Researcher: The target is Intraflagellar transport 20, from Gnathostomata.

Target sequence: MAKDPLAEAGLHFDELNKLRVLEPEVDQKTRELKEECEDFVDKMGQFQKIVGGLIELVDELAKEAETEKMKMLVHSFSGL

Starting minibinder: MSKKRRKKKRKIIKELEEFKKDLKEHLKILQALAEEDEENKEIIEKLIEMIETMIELSKKFIRALKKL

Modeller: All structures and outcomes here come from computation, and none from measurement.

Researcher: In the first trial, how does predicted affinity change with p.Lys9Gln + p.Phe19Asp + p.Leu30Asn?

Modeller: It falls sharply, so the starting design remains the running best. There, along the binder's first helix, Lys9 touches target Leu57, Phe19 lies against target Lys43, Gln46, Phe47 and Ile50, and Leu30 meets target Glu36. The variant cannot be placed reliably, so its contacts are unknown. A charged aspartate plausibly suits the greasy Phe47 and Ile50 poorly, but the substitutions cannot be judged separately.

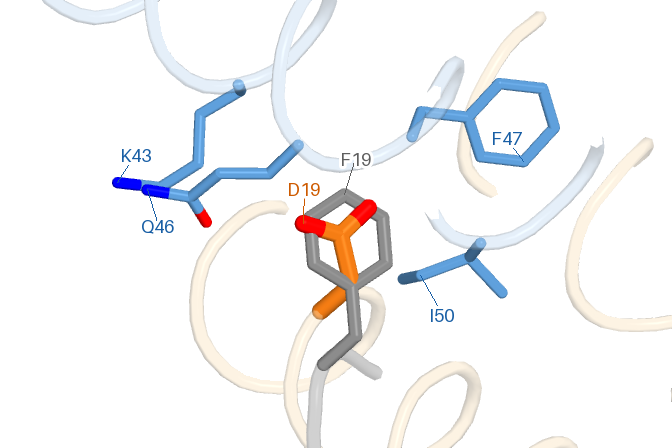
Binder p.Phe19Asp beside target Lys43, Gln46, Phe47 and Ile50, with the old side chain gray, the new one orange and target residues blue. These views use one predicted model apiece and draw its polar contacts as dashes; the text counts only contacts that most of the models share.

Researcher: Is the p.Leu33Met variant predicted to bind less well than the running best?

Modeller: No, it is predicted to bind better, and becomes the running best. Late in the first helix, binder Leu33 only grazes target Glu32 and Glu36, whereas methionine rests against both. Its longer, flexible side chain probably reaches the nonpolar stems of these glutamates more easily.

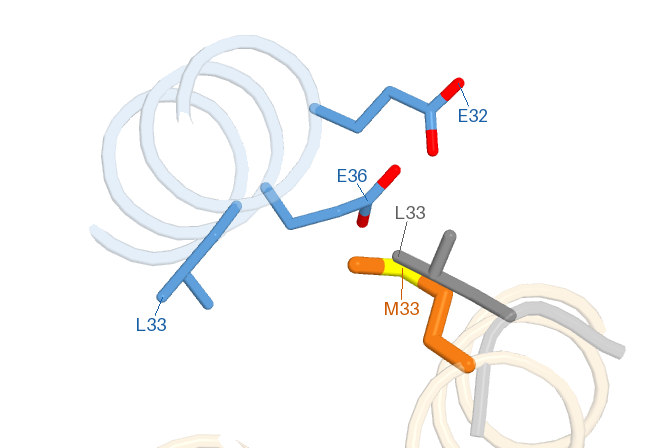
Binder p.Leu33Met with target Glu32, Leu33 and Glu36.

Researcher: Would p.Phe19Ser + p.Asp37Lys + p.Leu57Val be expected to bind less well than the running best?

Modeller: Yes, far less well in the prediction, so it is dropped. Binder Ser19 hardly reaches target Phe47 and Ile50, and Val57, in the second helix, largely loses leucine's contact with Phe47. The binder's new loop residue Lys37 does settle against target Lys29. I infer that the smaller side chains leave the hydrophobic patch around Phe47 poorly covered.

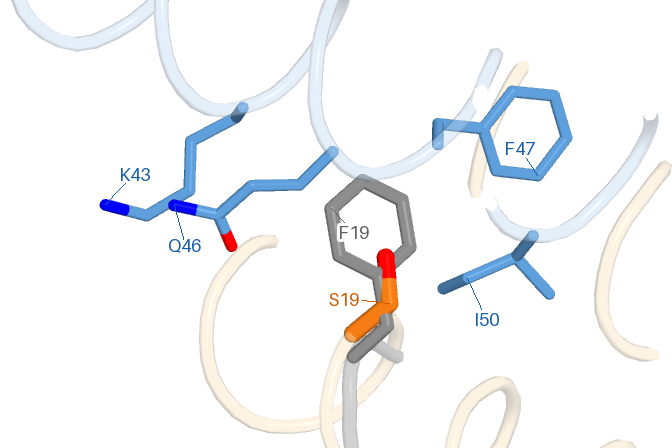
Binder p.Phe19Ser with target Lys43, Gln46, Phe47 and Ile50.

Researcher: Does p.Lys8Leu + p.Lys9Thr + p.Leu68Ile strengthen the binder's modelled hold?

Modeller: No, predicted binding gets weaker, and the running best stays. Binder Leu8 touches target Glu56 and Leu57 but cannot form lysine's salt bridges to Glu56 and Glu60. Binder Thr9 only brushes target Leu57, and the terminal Ile68 loses target Leu61, as does binder Met1. This end of the interface seems to loosen, though no single substitution can be blamed.

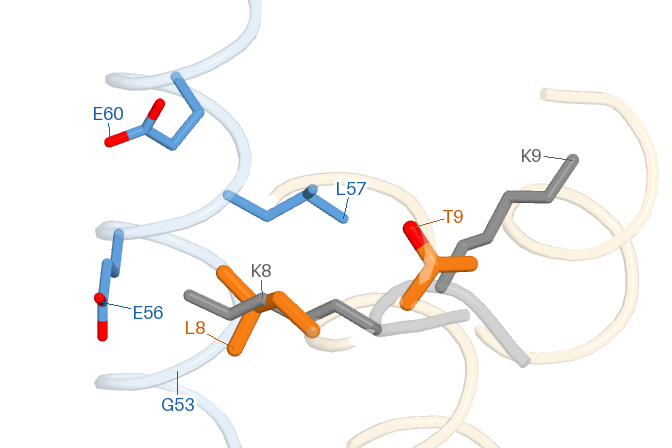
Binder p.Lys8Leu + p.Lys9Thr with target Gly53, Glu56, Leu57 and Glu60.

Researcher: Does p.Leu47Met make this a weaker binder in the model?

Modeller: No, predicted binding is essentially unchanged, and it is not kept. In the second helix, methionine preserves leucine's contacts with target Cys37 and Phe40 and adds Glu36, while binder Ile43 loses target Leu33. Either hydrophobic side chain appears to fit.

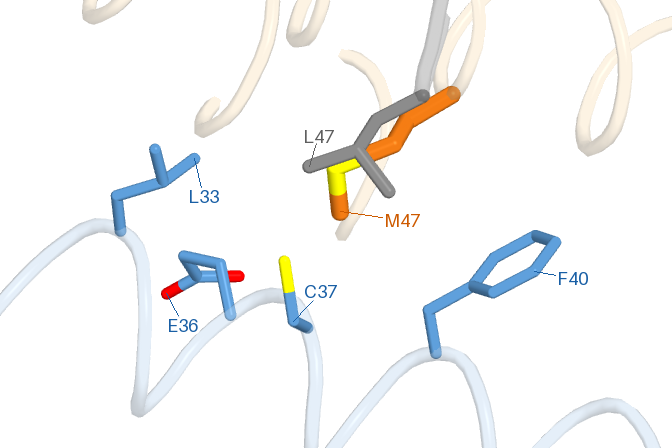
Binder p.Leu47Met with target Leu33, Glu36, Cys37 and Phe40.

Researcher: How does p.Phe19Leu + p.Met54Ala + p.Phe61Tyr affect the computed favourability of binding?

Modeller: It is about the same, so the running best stands. Binder Leu19 meets the same target residues as phenylalanine, and Tyr61 retains target Phe47, Val51 and Leu54. Binder Ala54 keeps target Met44 but gives up Phe40 and Phe47, while binder His26 picks up Phe40. Leucine seems an adequate hydrophobic replacement at 19, although gains and losses could be cancelling.

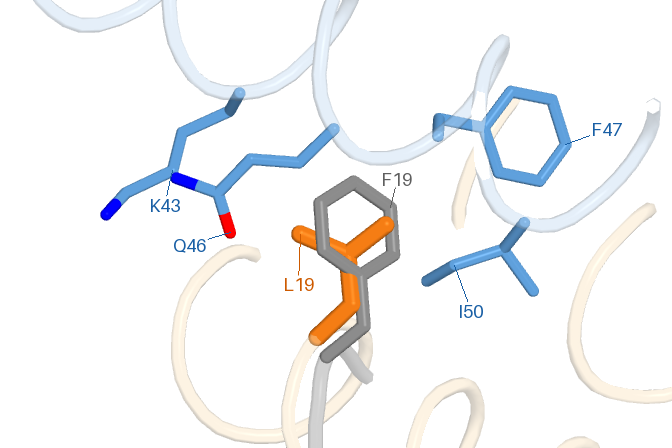
Binder p.Phe19Leu with target Lys43, Gln46, Phe47 and Ile50.

Researcher: Describe the change in predicted affinity from p.Phe19Leu + p.His26Ser + p.Ile43Phe.

Modeller: Predicted affinity rises, and all of these substitutions join the running best. Binder Leu19 again preserves its contacts, and the small Ser26 keeps histidine's hydrogen bond to target Asp39. In the second helix, Phe43 reaches target Cys37 as well as Leu33. Binder Asp22, Ile29 and Ile44 also gain contacts, with target Lys43, Glu36 and Leu33 respectively. The larger ring may fill this end better, but its effect is not isolated.

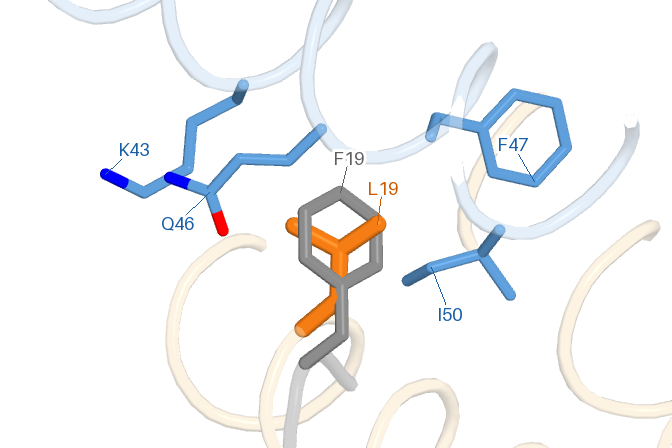
Binder p.Phe19Leu beside target Lys43, Gln46, Phe47 and Ile50.

Researcher: Is p.Leu16Phe + p.Leu30Lys + p.Leu47Met predicted to bind less well than the running best?

Modeller: No, the model has it binding better, making it the running best. Binder Leu16 touches only target Ile50, while phenylalanine spreads across Phe47, Ile50, Val51 and Leu54, partly taking over from binder Phe61. Where binder Leu30 simply leans on target Glu36, lysine forms salt bridges with Glu36 and Asp39, hydrogen bonds to the Glu36 backbone and lies against Phe40. Binder Met47 adds target Cys37. Since p.Leu47Met alone made little difference earlier, I suspect the ring on the hydrophobic patch, the positive charge among acids, or both.

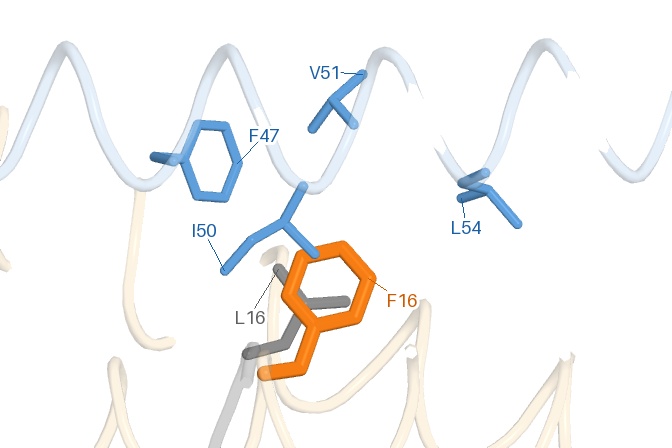
Binder p.Leu16Phe with target Phe47, Ile50, Val51 and Leu54.

Researcher: Would p.Arg5Ser be expected to bind less well than the running best?

Modeller: No, about as well in the prediction, and it is not adopted. Binder Arg5 lies along target Leu57, Glu60 and Leu61, with salt bridges to Glu60 and Glu64. Serine offers only a hydrogen bond to Glu64, which binder Ser2 now also engages. Those bonds may compensate, or salt bridges at this edge may be worth little because water competes for the charges.

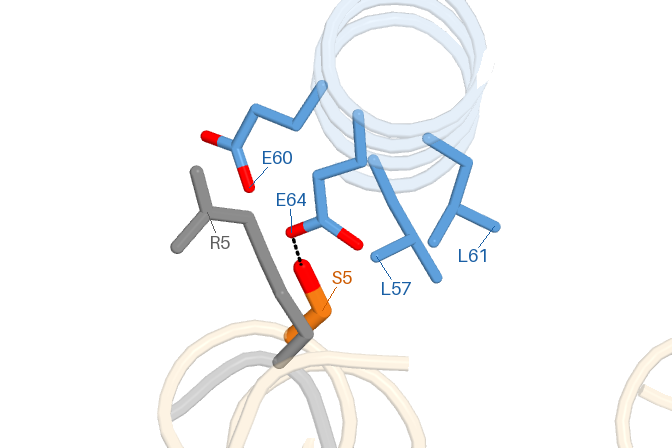
Binder p.Arg5Ser with target Leu57, Glu60, Leu61 and Glu64.

Researcher: Does p.Arg5Ser + p.Lys8Met + p.Leu57Ile strengthen the modelled hold?

Modeller: No, predicted binding stays roughly where it was, as does the running best. Binder Ser5 again trades arginine's contacts for a hydrogen bond to target Glu64. Binder Met8 lies along target Glu56, Leu57 and Glu60 without lysine's salt bridges, so the charge at 8 looks dispensable here. Binder Ile57 maintains the contact with target Phe47 that the shorter valine largely lost.

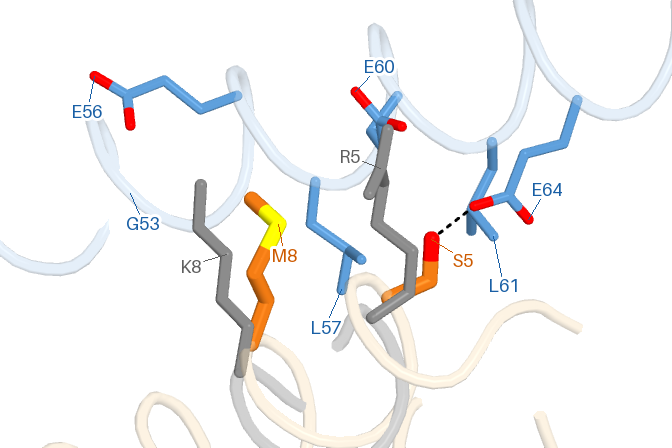
Binder p.Arg5Ser + p.Lys8Met with target Gly53, Glu56, Leu57, Glu60, Leu61 and Glu64.

Researcher: Does p.Ile29Tyr make it a weaker binder in the model?

Modeller: No, predicted binding is much the same, and isoleucine stays. Binder Ile29 rests against target Glu36, which tyrosine scarcely reaches despite its size. That contact probably contributes little.

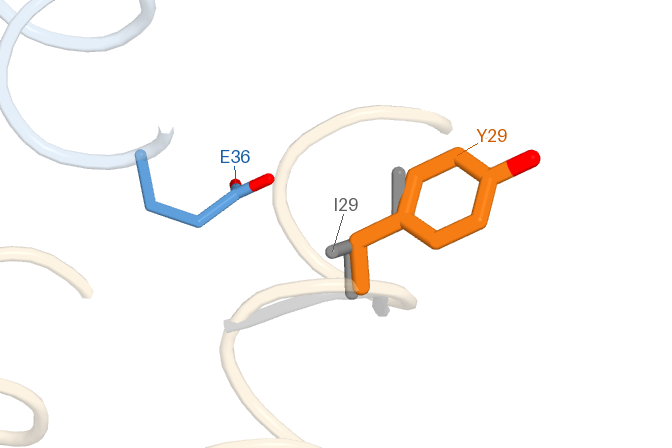
Binder p.Ile29Tyr with target Glu36.

Researcher: How is the computed favourability of binding affected by p.Lys9Tyr + p.Phe16Met + p.Leu19Ser?

Modeller: It goes down, and the variant is set aside. Binder Tyr9 adds target Leu61 to its contact with Leu57, though binder Met1 loses Leu61 and Arg5 loses Glu60. Binder Met16 retains only target Ile50 from the ring's broad footprint, and Ser19 just skims Phe47 and Ile50. Uncovering that hydrophobic patch is the likely cost, consistent with the earlier variants carrying a polar residue at 19.

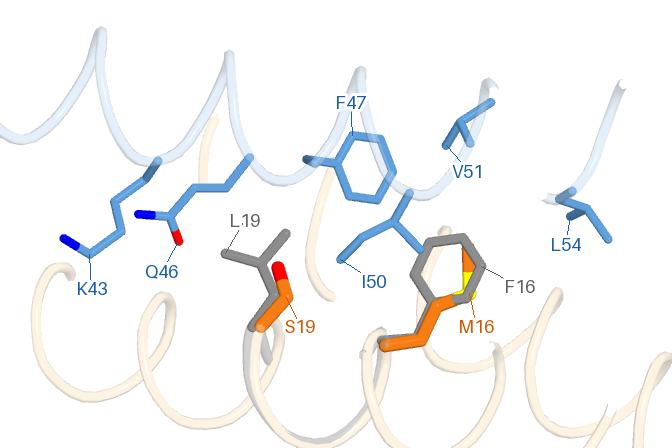
Binder p.Phe16Met + p.Leu19Ser with target Lys43, Gln46, Phe47, Ile50, Val51 and Leu54.

Researcher: What happens to predicted affinity with p.Arg5Ser + p.Ile12Leu + p.Glu18Asn?

Modeller: It holds steady, so nothing is carried forward. Binder Ser5 once more hydrogen bonds to target Glu64 in place of arginine's salt bridges. Binder Leu12 keeps isoleucine's contacts with target Leu54 and Leu57 and adds Ile50 and Gly53, with no evident benefit. Binder position 18 has no lasting contact as either glutamate or asparagine.

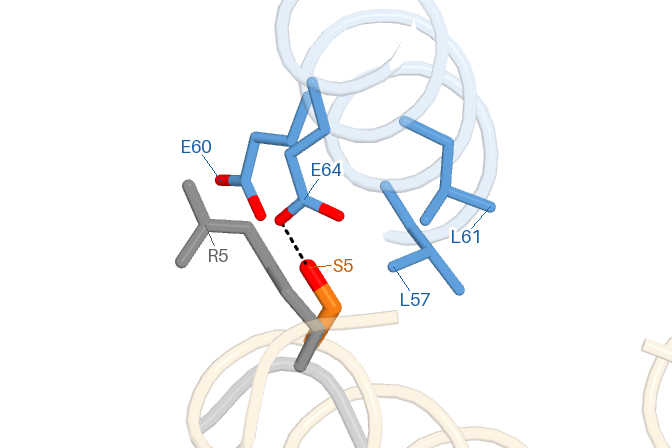
Binder p.Arg5Ser beside target Leu57, Glu60, Leu61 and Glu64.

Researcher: Is p.Arg5Ser + p.Lys8Met + p.Lys46Gly predicted to bind less well than the running best?

Modeller: No, about equally well in the model, and the running best is retained. Binder Ser5 and Met8 again replace salt bridges with a hydrogen bond and nonpolar contact. Binder position 46, in the second helix, stays clear of the target either way. Glycine generally destabilises helices, but no cost is apparent here.

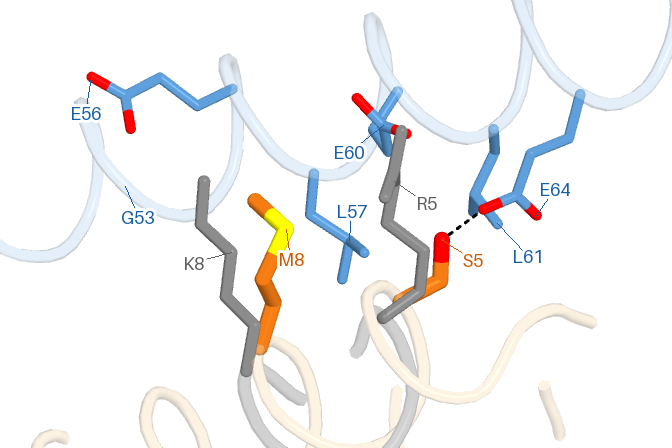
Binder p.Arg5Ser + p.Lys8Met beside target Gly53, Glu56, Leu57, Glu60, Leu61 and Glu64.

Researcher: Would p.Lys9Gln + p.Glu36Arg + p.Met54Arg be expected to bind less well than the running best?

Modeller: No, it is predicted to do about as well, and is not taken up. Binder Gln9 slips away from target Leu57, while binder Arg36 swaps a faint contact with target Lys29 for a salt bridge to Glu32. Binder Arg54 meets target Met44 and Phe47 just as methionine does, presumably through its long nonpolar stem. Tolerance of Gln9 here suggests that the first trial's loss arose mainly from positions 19 or 30.

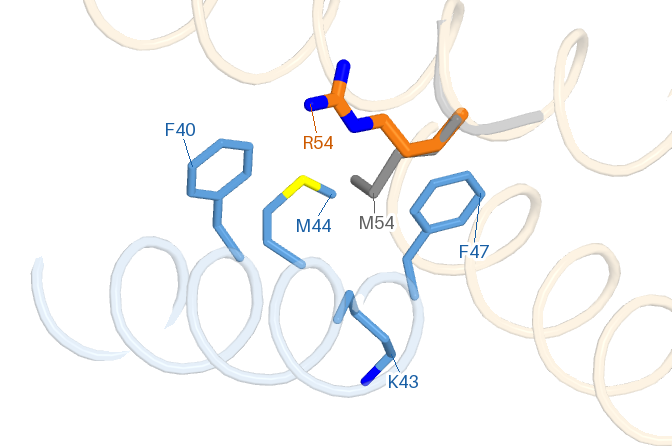
Binder p.Met54Arg with target Phe40, Lys43, Met44 and Phe47.

Researcher: Does p.Ile12Leu strengthen the modelled hold?

Modeller: No, predicted binding stays about level, and isoleucine remains. Leucine again extends from target Leu54 and Leu57 to Ile50 and Gly53, while binder Ile29 loses target Glu36. These similarly sized hydrophobic residues seem interchangeable here, so touching more of the target need not help.

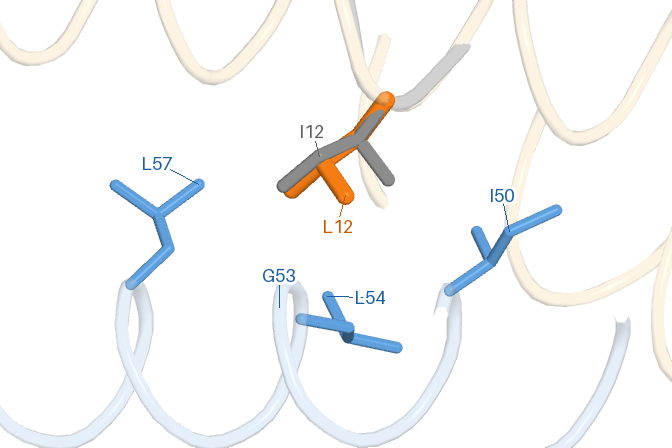
Binder p.Ile12Leu with target Ile50, Gly53, Leu54 and Leu57.

Researcher: Which design is best overall?

Modeller: The one carrying p.Leu16Phe + p.Phe19Leu + p.His26Ser + p.Leu30Lys + p.Leu33Met + p.Ile43Phe + p.Leu47Met. It is predicted to bind far better than the starting design, with a confidently modelled interface.

Final sequence: MSKKRRKKKRKIIKEFEELKKDLKESLKIKQAMAEEDEENKEFIEKMIEMIETMIELSKKFIRALKKL

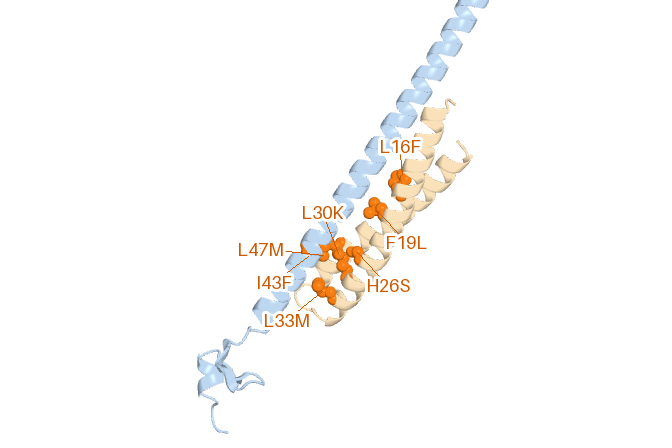
The whole final complex, with the target pale blue, the binder pale orange and side chains that differ from the start shown as orange spheres.

Researcher: What does this target want from a binder?

Modeller: The predictions favor hydrophobic cover along its helix, especially over target Phe47, Ile50, Val51 and Leu54. That means phenylalanine at binder position 16, leucine or phenylalanine at 19, and leucine or isoleucine at 12 and 57. Binder Phe43 and Met47, with Met50 and Ile51, extend that cover over target Leu33, Cys37 and Phe40.

Around target Glu32, Glu36 and Asp39, they favor long side chains, methionine at binder 33 and lysine at 30, with a hydrogen-bonding residue at 26. Of the retained substitutions, only p.Leu33Met shows a predicted gain on its own; the rest are supported in groups.

Binder positions 5, 29 and 54 appear tolerant, and the salt bridges to target Glu56, Glu60 and Glu64 look replaceable. The predictions argue against stripping contacts from positions 8, 9 and 68 together. Above all, they disfavor a small polar or acidic residue at 19, especially alongside a less bulky side chain at 16 or 57.